# A minibinder on the strand edge of a helix-turn-helix regulator

The binder covers the edge of a β-strand near the target's N-terminus, a neighbouring patch where a loop runs into a helix, and a partly hydrophobic surface near the C-terminus. The target is a helix-turn-helix transcriptional regulator from Actinomycetes, and the sequence here may be just one domain of it.

Target sequence: MSSSALIAERADVTPPARVAPLVARYSGYRYEGLPAGTHRGLPSQYVTVVLSLGKPTRTTQPGRDSDATGFAALAGGMHTRPVLIEHDGDQYGVQLDLTPRGVRTLLGMPAGELSSTVVPLDGLLRTRAGELIERLAESASWPARFAVLDEVLSRDAGRPGAPSDEVRHAWELITRNAGLVRVADIAAEVGWSRRHLAARFTAEYGLTPKEAARVVRFQRSKRLLSRPDRPALAEVAAVCGFYDQAHLAREWNELCGCPPSAWLTGEDLPFIQDGGEDAVGR

The starting minibinder, 88 residues long: MTAAEEIIAVVREHLGAEAADEAEPYLRRFFADNADFLDDPDVTILVLVRLPDGGSRSLTFTFRPGDRIVYPLWERRPDGVVAILEAR

This is the structural model for those sequences.
Amino acid sequence: MSSSALIAERADVTPPARVAPLVARYSGYRYEGLPAGTHRGLPSQYVTVVLSLGKPTRTTQPGRDSDATGFAALAGGMHTRPVLIEHDGDQYGVQLDLTPRGVRTLLGMPAGELSSTVVPLDGLLRTRAGELIERLAESASWPARFAVLDEVLSRDAGRPGAPSDEVRHAWELITRNAGLVRVADIAAEVGWSRRHLAARFTAEYGLTPKEAARVVRFQRSKRLLSRPDRPALAEVAAVCGFYDQAHLAREWNELCGCPPSAWLTGEDLPFIQDGGEDAVGR
Amino acid sequence: MTAAEEIIAVVREHLGAEAADEAEPYLRRFFADNADFLDDPDVTILVLVRLPDGGSRSLTFTFRPGDRIVYPLWERRPDGVVAILEAR
């Protein structure tokens, strides 16, 4: 009889300068010995690519409670409802956090084309997903795997297409200010009506400016709550721009599927359940 | 001692002999595979055991330049509250 130790490894890196504007973070992970269950893939400002080095990643579509599908490689668009990831206790793979620029440059489409969906990566990235996985599997070393990613992503970048400067600037105003901006102020700064901004922004990103701000504020609150020295919920609400603790809880119910207290109770440690969680605000 | 041996000793001290014995083959394999590159990525190894009351205790090992290992000792209470018991 043993008290079974959970053993997890995680390797996170900011890619080199040529790749970093396209992919904010690589996260390699290997988790063994978890109880079988369900993990939440939470909303973020990134399009998430996951490459499985073990069993296929089984995930629902955003906002669905069932009908998980297995993916050897997936792309998950930005969303405002949780994705459920089913696992048998072992998870092994690499996550890439693509910026909207990365989606255009590497996948050849605006991030909005993937909005609120999880799809196979096959056919999106210039390098075949299976070939990339095989190259990553050739070494057990995370630095060696990340060097493969640096090489492939640098080589595969360069697909045409860009948002207008106004649309890109609007995104930067939201992300640089941790979601603490008013849509009216964004519209004024880029010289557009709110309606025109919403239409152009949503076409590019798949989220309205308001939704993007909500996601960015949510990400910050998750990061604060994941710290061992986390502030009280009322303070998290104040710091992250929620009206009060009740507002924070309502936003968490919508975006995460449960309030913060339930999320904290249901996770052994947040970072072992979410490979992309720390990509924002580093 | 090697980084693996140091981590195994710390796991044994704080999480017990069973946890250390379970973790040892994994840790030795990990460091055999990654020894030359520990300074490049921000690598974290977690070892966690469940406590009889339904809580848990864990060590998180993060590597720094020059092979320094940082390992806060964490405890999660049954109600989900997490605290650092010790930081190294």

The binder's first strand pairs with the target's, with binder residues 42, 44, 46 and 48 making backbone hydrogen bonds to target D12, R10, A8 and L6. Its second helix and the following loop run past target I7 and E9 toward target P143, while its third and fourth strands face the C-terminal surface.

All structures here, and all verdicts on whether a change helps, harms or leaves binding alone, come from computation rather than measurement. Each round makes one change to the binder and compares the result with the reference, the best design up to that point.

## The sheet and the helix beside it

The first round makes P72W in the binder's third strand, where the proline has no consistent contact with the target. Predicted binding is stronger. The tryptophan rests against target P228, and binder E22 picks up a hydrogen bond to the backbone of target S4, although binder R76 no longer lies against target D268. Aromatic rings stack well on proline, and the large indole probably bridges a gap that the old residue could not. P72W is carried forward.

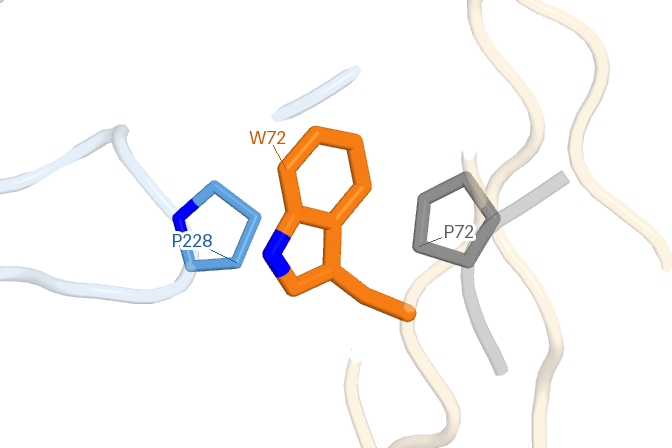
P72W beside target P228, with the old side chain in gray, the new one in orange and the target in blue. Here and below, any dashes link polar atoms that lie close in one sampled model; a bond that most other predictions lack is treated as absent in the text.

Next comes E18Q in the second helix, where the glutamate only grazes target S2. Predicted affinity is essentially unchanged, and the reference stays. The glutamine brushes target M1 and S2 just as lightly, which suggests that charge matters little at this rim of the interface.

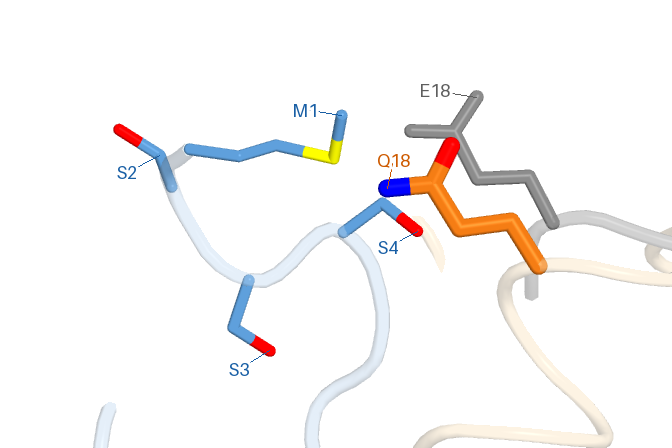
E18Q with target M1, S2, S3 and S4.

L48A shortens a first-strand leucine that pairs with the backbone of target L6 and lies against target L6 and D268. Predicted binding holds about level, so the leucine is retained. Alanine preserves both the hydrogen bond and the packing with target L6, while target D268 loses its contact here and its salt bridge to binder R76. The useful part of this position seems to be the backbone and the base of the side chain.

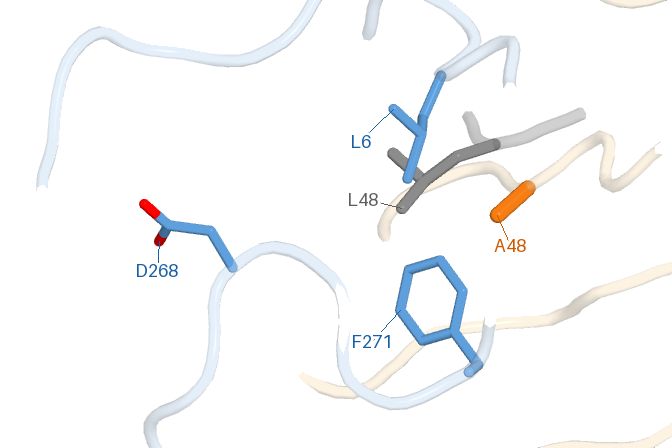
L48A with target L6, D268 and F271.

Back on the second helix, Y26R replaces a tyrosine that leans on target I7 and hydrogen-bonds to target E9. There is no appreciable shift in predicted affinity, and the change is set aside. Arginine still reaches target I7, forms salt bridges with target E9 and E32, and hydrogen-bonds to the backbone of target R30. It also brings its positive charge close to that of target R30, and this repulsion, along with the cost of shedding water, may cancel the gains.

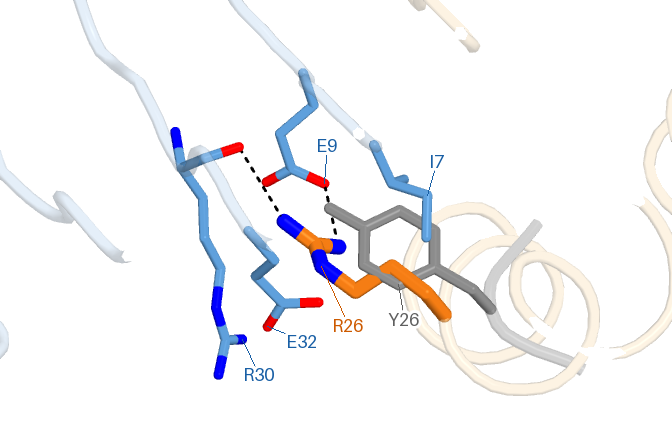
Y26R among target I7, E9, R30 and E32.

One helical turn along, F30N exchanges a phenylalanine lying against target E9 for a small amide. Predicted affinity falls sharply, and the reference keeps its phenylalanine. The variant cannot be placed reliably on the target, so there are no new contacts to interpret. The ring may cover the aliphatic part of the glutamate, or help seat the helix on the binder's own sheet, but both ideas are conjecture.

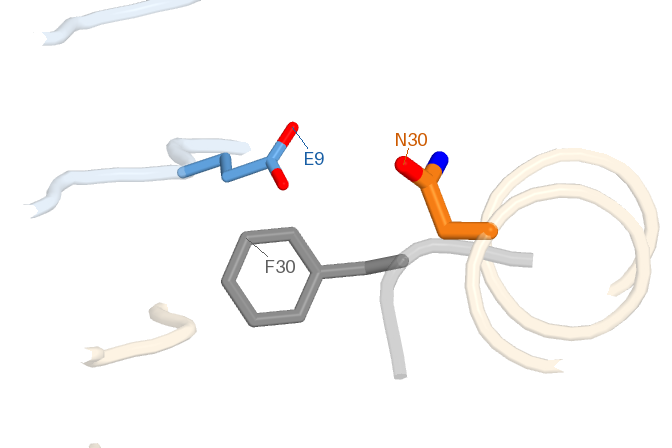
F30N with target E9.

Y26H returns to the tyrosine that contacts target I7 and E9. Predicted binding is much as before, and the tyrosine stays. Histidine keeps the contact with target I7 and hydrogen-bonds instead to target E32, which also gains a salt bridge from binder R29. With tyrosine, arginine and histidine faring alike, this site appears to accept various side chains that can cover target I7 and offer a polar group to a nearby glutamate.

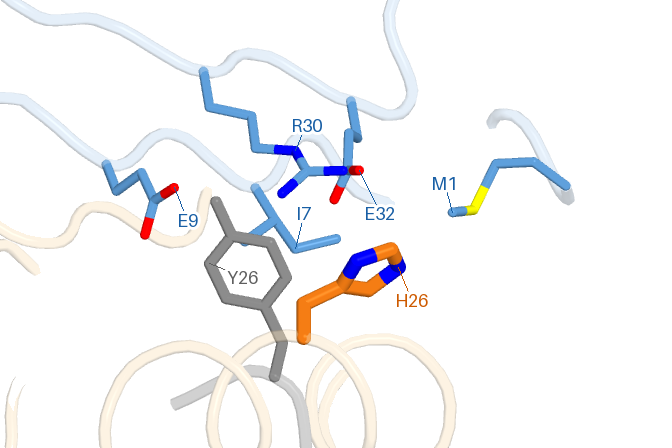
Y26H with target M1, I7, E9, R30 and E32.

On the fourth strand, I84L alters an isoleucine that sits against target P228. The result is weaker predicted binding, so the change is dropped. Leucine only skims that proline. Elsewhere, binder F37 and L46 gain packing, but binder D33 loses touch with target A140 and binder R76 loses a hydrogen bond to the backbone of target L264. Since the two isomers are equal in size, shape is the likely cause: branching at the β-carbon may suit both the strand and the approach to the proline.

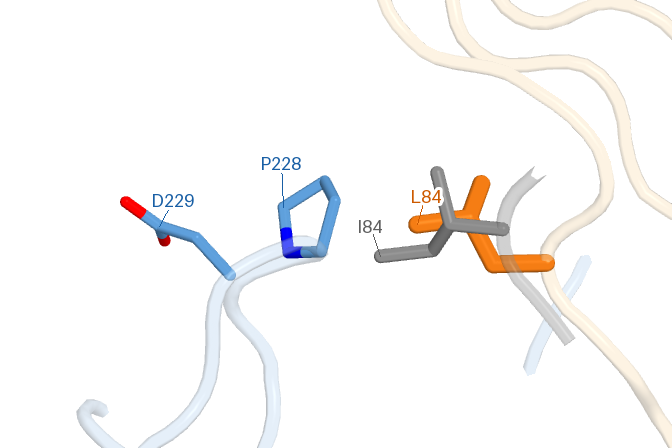
I84L near target P228 and D229.

## The start of the paired strand and its surroundings

D42L sits at the beginning of the binder's first strand, where the aspartate pairs with the backbone of target D12 and forms a salt bridge with target R282. Predicted affinity rises by a large margin. Leucine keeps the backbone bond and gives up the salt bridge. Binder D36 gains a hydrogen bond to target S141, while binder E22 loses its bond to target S4.

These contacts do not readily explain so large a gain. Leucine favors strand geometry more than aspartate does, and removing a negative charge near target D12 may also help. The reference now carries P72W and D42L.

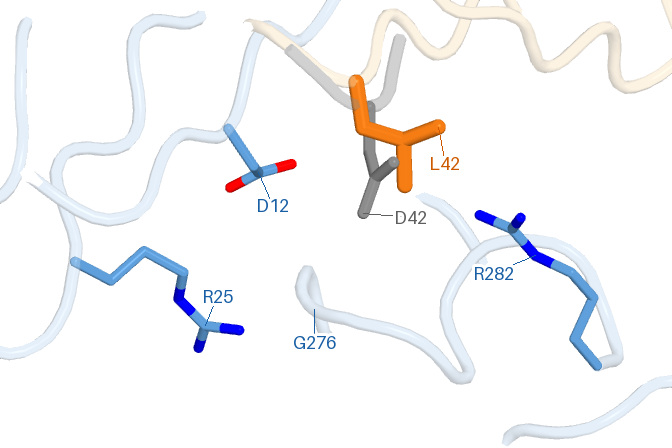
D42L with target D12, R25, G276 and R282.

In the loop just before that strand, P41A replaces a proline in glancing contact with target A11, D12, V13 and P143. Predicted binding comes out stronger. The alanine itself only brushes target D12 and V13, but its neighbours draw closer: binder N34 and D36 settle against target P143, and binder F37 against target A11. Binder R29 is also no longer close to the like charge of target R30. Releasing the proline's hold on the backbone plausibly lets the loop fit better. P41A joins the reference.

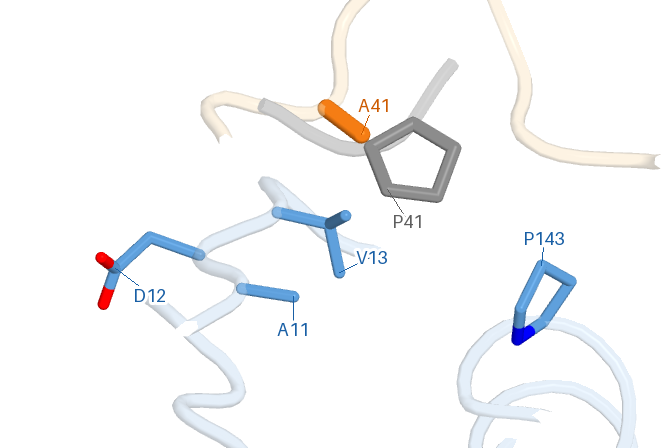
P41A with target A11, D12, V13 and P143.

F37L, in the same loop, takes out a ring nestled among target A11, W142 and P143. Predicted affinity hardly moves, and the phenylalanine remains. Leucine reaches only target P143, and binder N34 loses its packing on that residue. A hydrophobic contact with the proline may be most of what this position needs to supply.

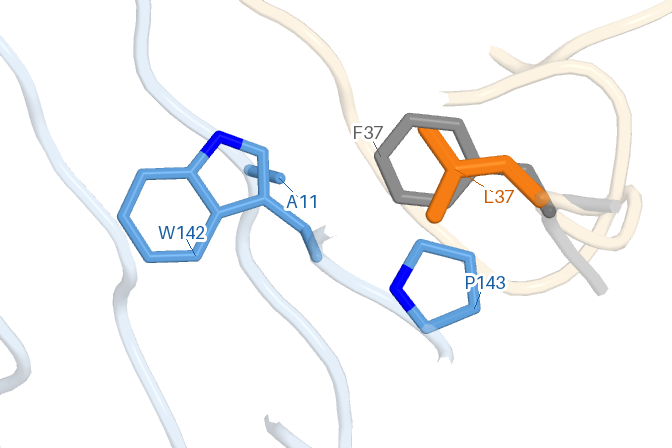
F37L with target A11, W142 and P143.

Next door, L38P changes a leucine that has no lasting contact with the target. The variant is comparable in predicted binding and is not adopted. The proline meets target V13, while binder D36 comes away from target P143, so one small contact may simply be traded for another.

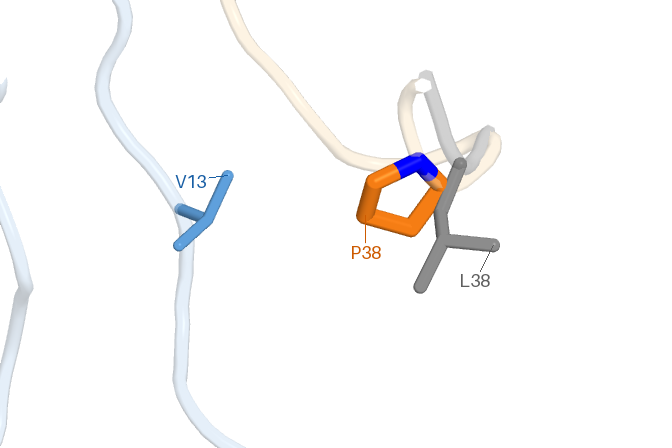
L38P beside target V13.

D33E lengthens an acidic side chain near the end of the second helix, where it rests on target A140. Predicted affinity stays about where it was, as does the reference. Glutamate makes the same contact, and the extra methylene apparently finds nothing further to engage.

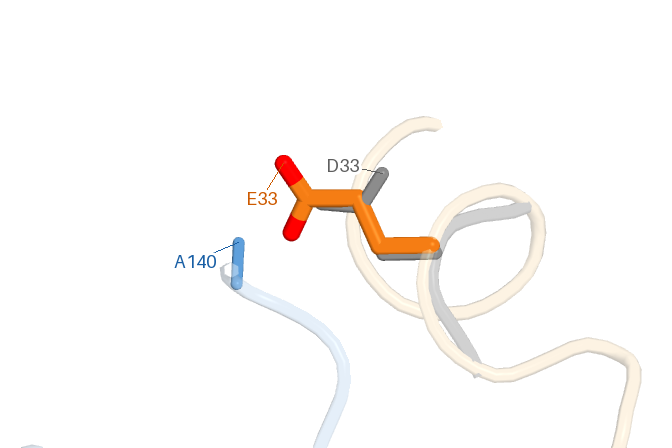
D33E beside target A140.

On the paired strand, V43I enlarges a valine that lightly brushes target R10. This makes no real difference to predicted binding, and the valine is kept. Isoleucine's contact with target R10 is equally marginal. Farther away, binder R64 forms a salt bridge with target E277 and binder W72 reaches target F271, but these additions bring no evident benefit.

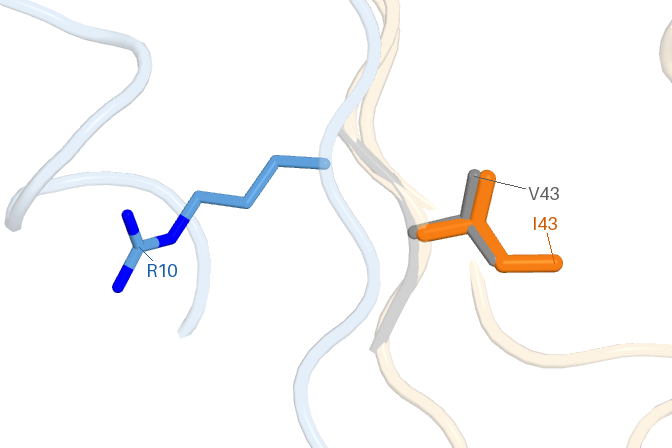
V43I beside target R10.

A41V revisits the loop position where alanine just reaches target D12 and V13. Predicted affinity is similar, so alanine stays. Valine lies more fully against target A11 and V13, while binder N34 loses its packing with target P143. That valine matches alanine fits the idea that freedom from the proline ring matters more here than side-chain size.

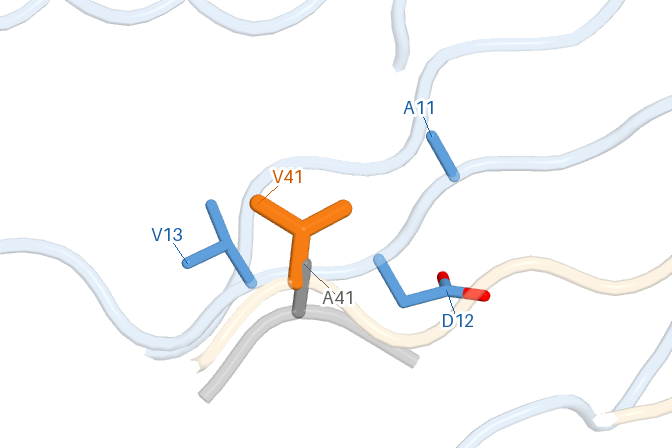
A41V with target A11, D12 and V13.

## The loop facing the target's C-terminal tail

R64D reverses the charge of a binder loop residue that only grazes target V280. Predicted binding is far weaker, and the arginine is retained. Aspartate makes no persistent contact with the target, and binder D36 slips off target P143. Those losses seem too small for the effect, so electrostatics is a plausible cause. The target's tail is rich in acidic residues, including E277, which paired with this arginine in the V43I variant, and it may repel an aspartate. A change in the loop's shape is also possible.

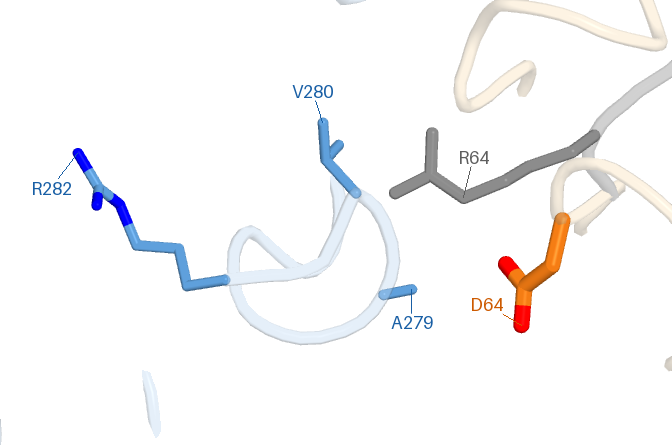
R64D with target A279, V280 and R282.

## The interface as a whole

The best design of the series combines P41A, D42L and P72W. Its predicted binding is much stronger than that of the start, and its interface is modelled with confidence.

Final sequence: MTAAEEIIAVVREHLGAEAADEAEPYLRRFFADNADFLDDALVTILVLVRLPDGGSRSLTFTFRPGDRIVYWLWERRPDGVVAILEAR

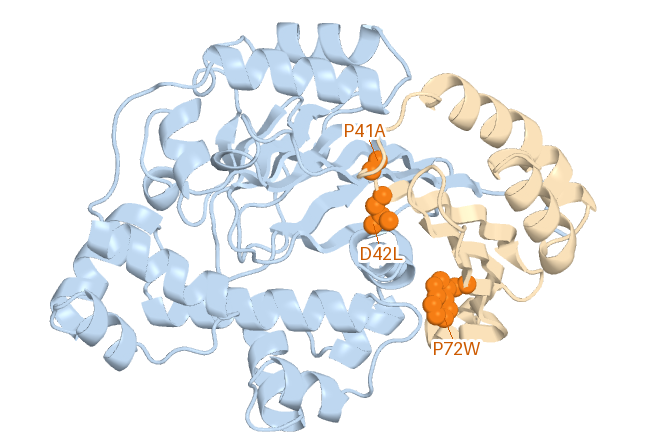
The final complex, with the target in pale blue, the binder in pale orange and the side chains that differ from the start as orange spheres.

The predictions favor a binder whose strand pairs with the target backbone from L6 to D12, with leucine preferred to aspartate at binder position 42 even at the price of a salt bridge. In the final model, that leucine also lies against target E277 and V280. The C-terminal surface suits hydrophobic side chains: binder W72 covers target P228, while binder W74, V82 and I84 end up around target F271.

On the helix and loop, the predictions favor phenylalanine at binder position 30 and alanine or valine over proline at 41. There is latitude at 26 for side chains that combine packing with a polar group, and at 37 for phenylalanine or leucine against target P143. Binder positions 18, 33, 38, 43 and 48 tolerate the substitutions tried. The changes to avoid, as modelled, are asparagine at 30, leucine at 84, and an acidic residue in place of the arginine at 64, facing the target's acidic tail.